The target was the Imm33 domain-containing immunity protein from Actinomycetes.

Target sequence: MTQRPEYLEGAGGVIASRRILDGTARLAWAVRERSVNPQDNGWRFFSDADDDEYLNDASNLAVADFNTVARIEPAVIGIYSLPVGADLQLVRDGDRRRWVDNHTGAEVAL

Starting antibody Fv, numbered sequentially along each chain: VH: QVQLVQSGAEVKKPGASVKVSCKASGYTFTRQGINWMRQAPGQGLEWMGWIKLDNGKTTYADKFQGRVTFTLDTSISTAYMELSRLRSDDTAVYYCARDFSLVIRMLYYWGQGTLVTVSS VL: DVVMTQSPLSLPVTLGQPASISCRSSQSHWSSDGYTFLHWYLQKPGQSPQLLIYLVSLRASGVPDRFSGSGSGTDFTLKISRVEAEDVGVYYCMQVLKGPYTFGQGTKLEIK

Predicted structure:
Amino acid sequence: MTQRPEYLEGAGGVIASRRILDGTARLAWAVRERSVNPQDNGWRFFSDADDDEYLNDASNLAVADFNTVARIEPAVIGIYSLPVGADLQLVRDGDRRRWVDNHTGAEVAL
Amino acid sequence: QVQLVQSGAEVKKPGASVKVSCKASGYTFTRQGINWMRQAPGQGLEWMGWIKLDNGKTTYADKFQGRVTFTLDTSISTAYMELSRLRSDDTAVYYCARDFSLVIRMLYYWGQGTLVTVSS
Amino acid sequence: DVVMTQSPLSLPVTLGQPASISCRSSQSHWSSDGYTFLHWYLQKPGQSPQLLIYLVSLRASGVPDRFSGSGSGTDFTLKISRVEAEDVGVYYCMQVLKGPYTFGQGTKLEIK
């Protein structure tokens, strides 16, 4: 039985919606921004329930290890190395996950 | 690099409206917001609200609700702030500033400011 | 609304000496697991504000290491270890934890 990777060694920290981390909503949107400190890898993860009012309240966001988010939504492993400026929508089609680039509308080839 | 260039100074009478522009150059129109602040002569900074660049959704500070409107013209990379029913205490320098981050709201890029003088 | 109160409002400092500016929030800030959304700006005479410190303690690009920030909960401090002539201006703290976002009243730093 082949063991699937659980995480990326040294992947760093992210900012994520608390709804993702507490399991009350699903990750739906990923953006990579310039890092704000050495531990921050620049990834920002938002849920399918997060509106602008929710995100405008910083208490609704948390710093998390990238691999903590990856355990919740493994699809983020495939986008990890995308450069600053990545802006992606996670689309679920049954059990299949695919990333759509919000700049182009095209599925990301990973 | 990112620059925000605002429209020039204006002199208005009480009761008029003013529309200040904020033109971005470089790669500025993303999902971050344009924030608007003002500073009356000899006074501190006051946040007026912001507009998100991806969907045009606005948030106005309560003090300005009903008198201020933020708009975008993405074809020319320009944000606008319009303040109506001007009073003499609206005399201030008005600033636009852009977030660096979607979630941290740190105002890294500032326009040069636009003086609006309201006098009879 | 969250009220940010700075002290002192006027800060005359001898060139080369340290300076310290306090910022207090009217509400206990809820730290989000390592980030507190409080920033410091400097407005030099005749200029637009510029970002100085973000997330309490992180220096913006190009800011000298003589500037430092600290604090938690409701109490935050900006320190300058040795004041230089180019440090003259008005210092503002700003909370961006909860809208409407608010600035402190400003602290005018002058060389005496």

All structures and outcomes came from computational assessment of the interface, and none was measured experimentally.

## Heavy-chain 100 and light-chain 99

The first mutant, heavy-chain Phe100 to Tyr with light-chain Gly99 to Thr, scored level with the starting design, which remained the template for further edits. Tyrosine kept the ring's packing against target Arg34 and added a hydrogen bond to it, while threonine, like glycine, only grazed target Asn56.

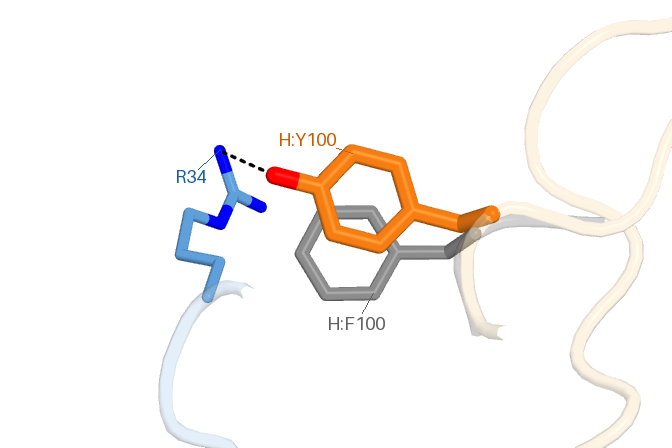
Heavy-chain Phe100 to Tyr beside target Arg34, with the old side chain gray, the new one orange and the target blue. Only one of the repeated predictions is pictured each time, with dashes for its possible hydrogen bonds; the text follows the consensus of the predictions, so the two can differ.

## Heavy-chain 31 and 100

Changing heavy-chain Arg31 to Lys and Phe100 to Arg gave a far poorer predicted binder, with no reliable placement on the target. Arg31 had lain against target Trp29 and formed a salt bridge with Asp87. Lysine lacks its flat guanidinium group, and arginine at 100 may have repelled target Arg34, so either edit could have been responsible.

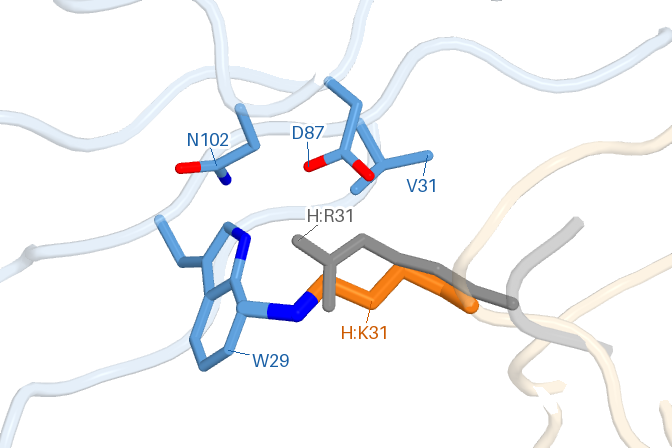
Heavy-chain Arg31 to Lys, with target Trp29, Val31, Asp87 and Asn102.

## Heavy-chain 104 and light-chain 101

With heavy-chain Ile104 to Gln and light-chain Tyr101 to Gln, predicted affinity decreased sharply and the binding geometry became uncertain. The isoleucine had packed against target Ile15 and Val36, and the tyrosine had hydrogen-bonded to target Asn56. A polar amide plausibly suited the aliphatic patch poorly, though the two effects were not separated.

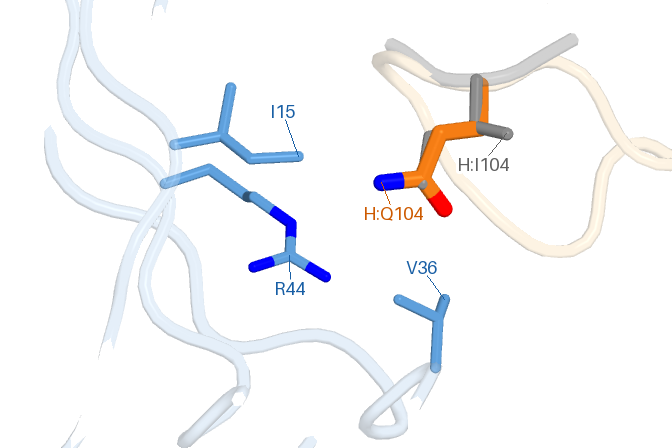
Heavy-chain Ile104 to Gln, with target Ile15, Val36 and Arg44.

## Heavy-chain 102 and light-chain 99

The mutant combining heavy-chain Leu102 to Ser and light-chain Gly99 to Lys scored far below the template and could not be positioned with confidence. Leucine had covered target Trp29, Val31 and Phe46. Small, polar serine probably could not fill that hydrophobic site, although the added lysine may also have contributed.

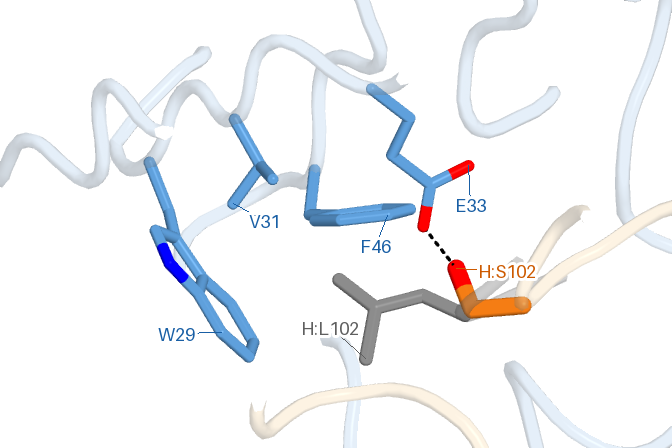
Heavy-chain Leu102 to Ser, with target Trp29, Val31, Glu33 and Phe46.

## Heavy-chain 105 and light-chain 35

Heavy-chain Arg105 to Lys was paired with light-chain Tyr35 to Leu, and the modelled interface improved, making this mutant the template. Arginine had brushed target Leu55 and Asn56, whereas lysine brushed only Asn56. Tyrosine had touched target Ile15, Val36 and Val63, of which leucine kept Val63. Heavy-chain Lys57 also lost its packing against target Asp52, so the contacts did not explain the gain.

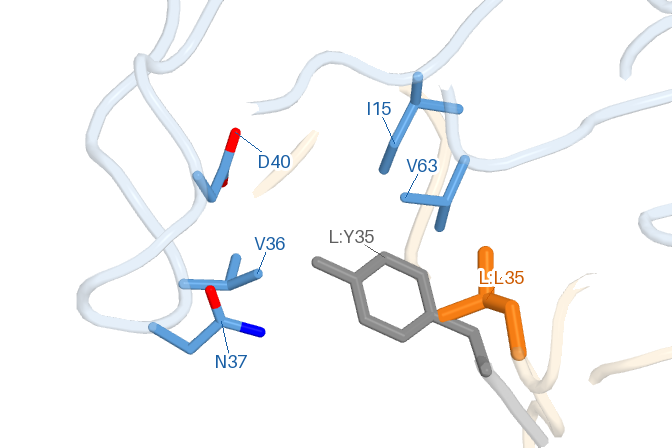
Light-chain Tyr35 to Leu, with target residues including Ile15, Val36 and Val63.

## Light-chain 100

Light-chain Pro100 to Leu greatly increased predicted affinity and was carried forward. Neither residue made a consistent contact with the target, but the heavy chain's contacts shifted. Its Ser101 and Val103 gained packing against target Glu33, and Val103 added a backbone hydrogen bond there. Meanwhile, heavy-chain Arg31, Val103 and Ile104 lost packing against target Asp87, Leu61 and Ile15, respectively. Removing proline's backbone constraint may have let the neighbouring loops settle differently around Glu33.

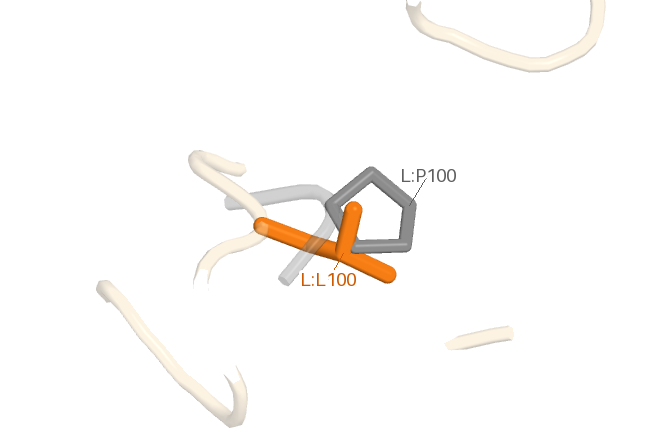
Light-chain Pro100 to Leu, with no target residue near enough to be drawn.

## Light-chain 35

Light-chain Leu35 to Ile left predicted affinity essentially unchanged, and leucine stayed. In the current template, leucine reached both target Ile15 and Val63; isoleucine reached only Ile15. This hydrophobic patch apparently tolerated either branching pattern.

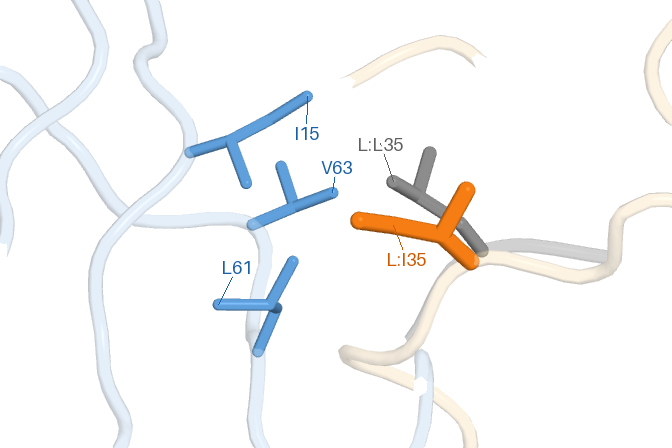
Light-chain Leu35 to Ile, with target Ile15, Leu61 and Val63.

## Light-chain 33

On changing light-chain Asp33 to Trp, the modelled interface deteriorated. Aspartate had formed a salt bridge with target Arg18 and a backbone hydrogen bond with Val63, whereas tryptophan merely rested against target Ala62. Light-chain Ser31 also lost its hydrogen bond to Arg18, and heavy-chain Val103 its packing against target Glu33. The large ring seemed a poor exchange for a network of polar pairings.

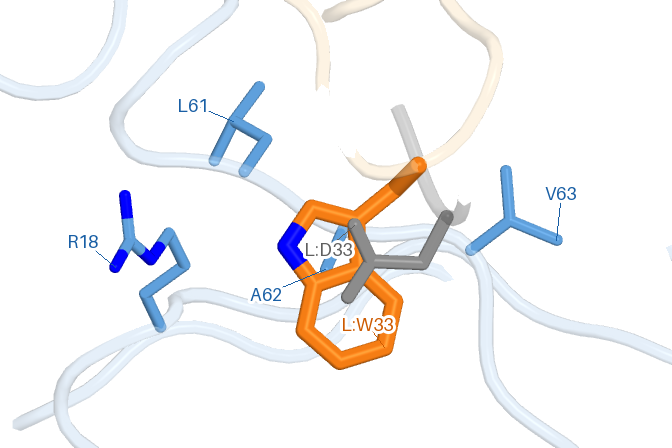
Light-chain Asp33 to Trp, with target Arg18, Leu61, Ala62 and Val63.

## Heavy-chain 101

Heavy-chain Ser101 to Asp produced a poorer predicted binder. Serine had hydrogen-bonded to target Glu33; aspartate instead put a negative charge beside that carboxylate, while forming a salt bridge with target Arg44. Heavy-chain Val103 lost both its contacts with Glu33, although it and Ile104 regained target Leu61 and Ile15, respectively. Repulsion probably outweighed the new ion pair.

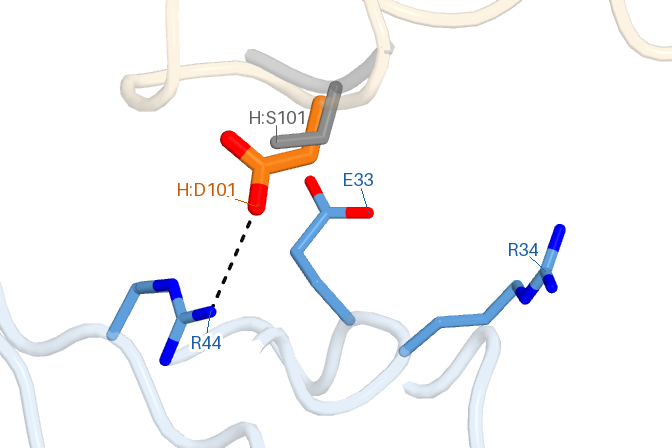
Heavy-chain Ser101 to Asp, with target Glu33, Arg34 and Arg44.

## Heavy-chain 103 and light-chain 31

Together, heavy-chain Val103 to Lys and light-chain Ser31 to Trp scored far below the template, leaving no dependable model of the complex. Valine had nestled among target Ile15, Glu33, Arg44 and Phe46, and serine had hydrogen-bonded to target Arg18. Burying a positive charge near Arg44 or crowding Arg18 with an indole could each have been costly.

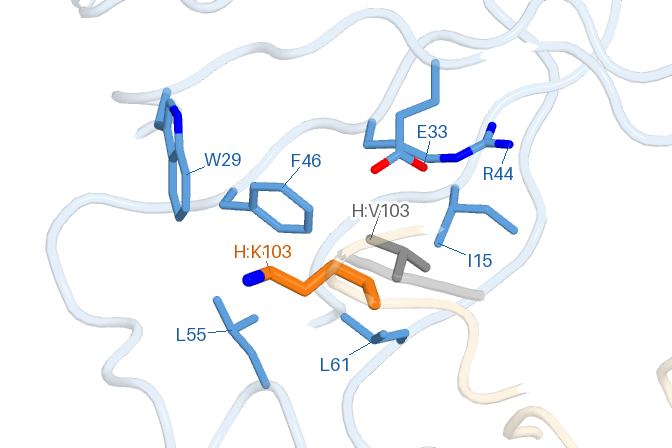
Heavy-chain Val103 to Lys, with target residues including Ile15, Glu33, Arg44 and Phe46.

## Heavy-chain 52 and 102

Heavy-chain Lys52 to His with Leu102 to His caused a steep decrease in predicted affinity, and no convincing bound arrangement emerged. Lysine had made a salt bridge with target Asp52, while leucine had contacted target Trp29 and Phe46. Mostly uncharged yet polar, histidine may have served poorly in either role.

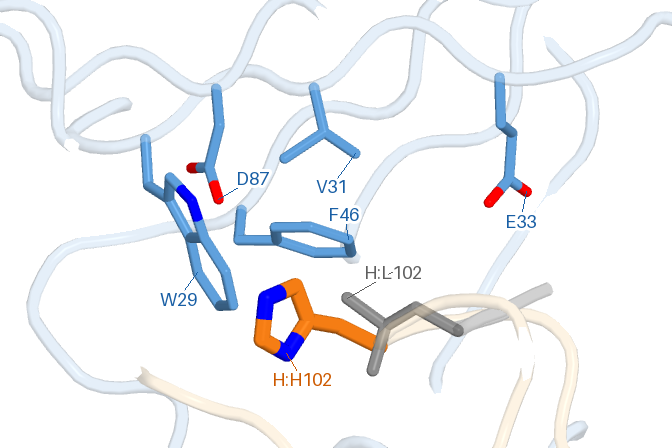
Heavy-chain Leu102 to His, with target residues including Trp29, Glu33 and Phe46.

## Heavy-chain 100 and 105

After the edits heavy-chain Phe100 to Pro and Lys105 to Pro, the modelled interface deteriorated severely and the antibody's placement was uncertain. Phenylalanine had lain against target Arg34 and Val36, and lysine in this template had hydrogen-bonded to target Asn56. Besides removing those side chains, the prolines may have distorted the CDR-H3 loop.

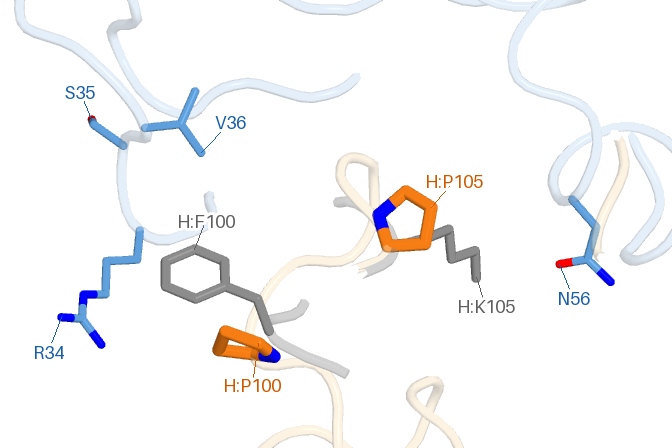
Heavy-chain Phe100 to Pro and Lys105 to Pro, overlaid on the template's pose, with target Arg34, Ser35, Val36 and Asn56.

## Light-chain 37

The light-chain Phe37 to Ile mutant scored below the template. Both side chains touched target Ala58, but heavy-chain Ser101 and Val103 lost their packing against target Glu33, and Val103 its backbone hydrogen bond. Heavy-chain Val103 and Ile104 returned to target Leu61 and Ile15. This resembled the shift seen with heavy-chain Asp101, suggesting that the aromatic ring helped hold CDR-H3 against Glu33.

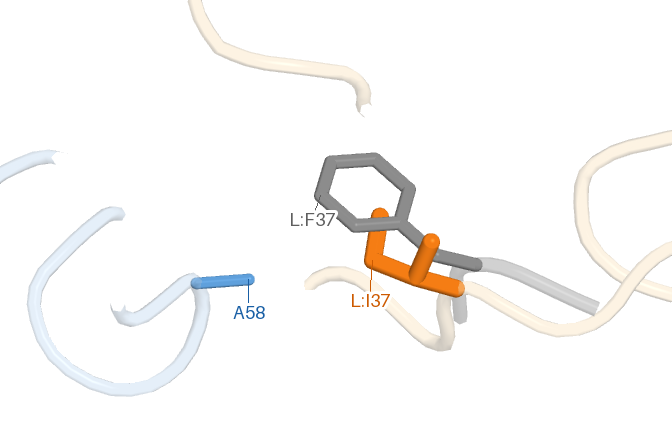
Light-chain Phe37 to Ile, with target Ala58.

## Heavy-chain 102 and light-chain 99 revisited

Heavy-chain Leu102 to Phe with light-chain Gly99 to Asn gave a better predicted binder, and both edits were kept. Phenylalanine preserved the packing against target Trp29 and Phe46 and the backbone hydrogen bond to Glu33. Asparagine packed against target Asn56, where glycine had made a backbone hydrogen bond. A preference for nonpolar bulk at 102 would fit the serine and histidine mutants too, but neither edit was tested alone.

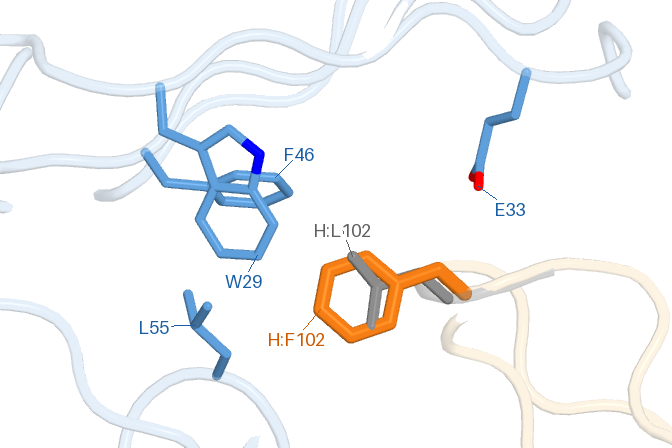
Heavy-chain Leu102 to Phe, with target Trp29, Glu33, Phe46 and Leu55.

## What the predictions favored

That mutant was the best of the series and scored far above the start. It carried heavy-chain Phe102 and Lys105 with light-chain Leu35, Asn99 and Leu100.

Its sequence: VH: QVQLVQSGAEVKKPGASVKVSCKASGYTFTRQGINWMRQAPGQGLEWMGWIKLDNGKTTYADKFQGRVTFTLDTSISTAYMELSRLRSDDTAVYYCARDFSFVIKMLYYWGQGTLVTVSS VL: DVVMTQSPLSLPVTLGQPASISCRSSQSHWSSDGLTFLHWYLQKPGQSPQLLIYLVSLRASGVPDRFSGSGSGTDFTLKISRVEAEDVGVYYCMQVLKNLYTFGQGTKLEIK

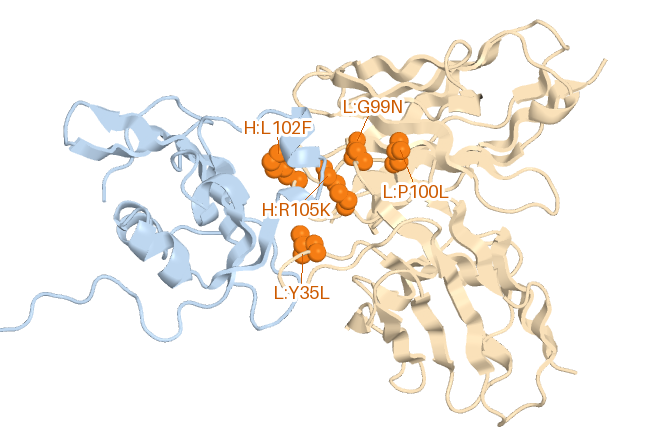
The final complex, with the target pale blue, the antibody pale orange and side chains differing from the start as orange spheres.

The predictions favored an interface centred on the heavy-chain CDR-H3 loop: an aromatic ring at 100 against target Arg34, a small neutral hydrogen-bond donor at 101 for Glu33, a large hydrophobe at 102 against Trp29 and Phe46, and aliphatic residues at 103 and 104 for Ile15 and Val36. Nearby, heavy-chain Arg31 paired with target Asp87.

In the light chain, they favored Ser31 and Asp33 facing target Arg18, leucine or isoleucine at 35, phenylalanine at 37, and leucine over proline at 100, despite its lack of steady target contact. They disfavored a negative charge beside target Glu33 and bulky replacements for the partners of Arg18. On the evidence of paired edits only, they also disfavored polar, charged or proline substitutes for the hydrophobic residues of CDR-H3.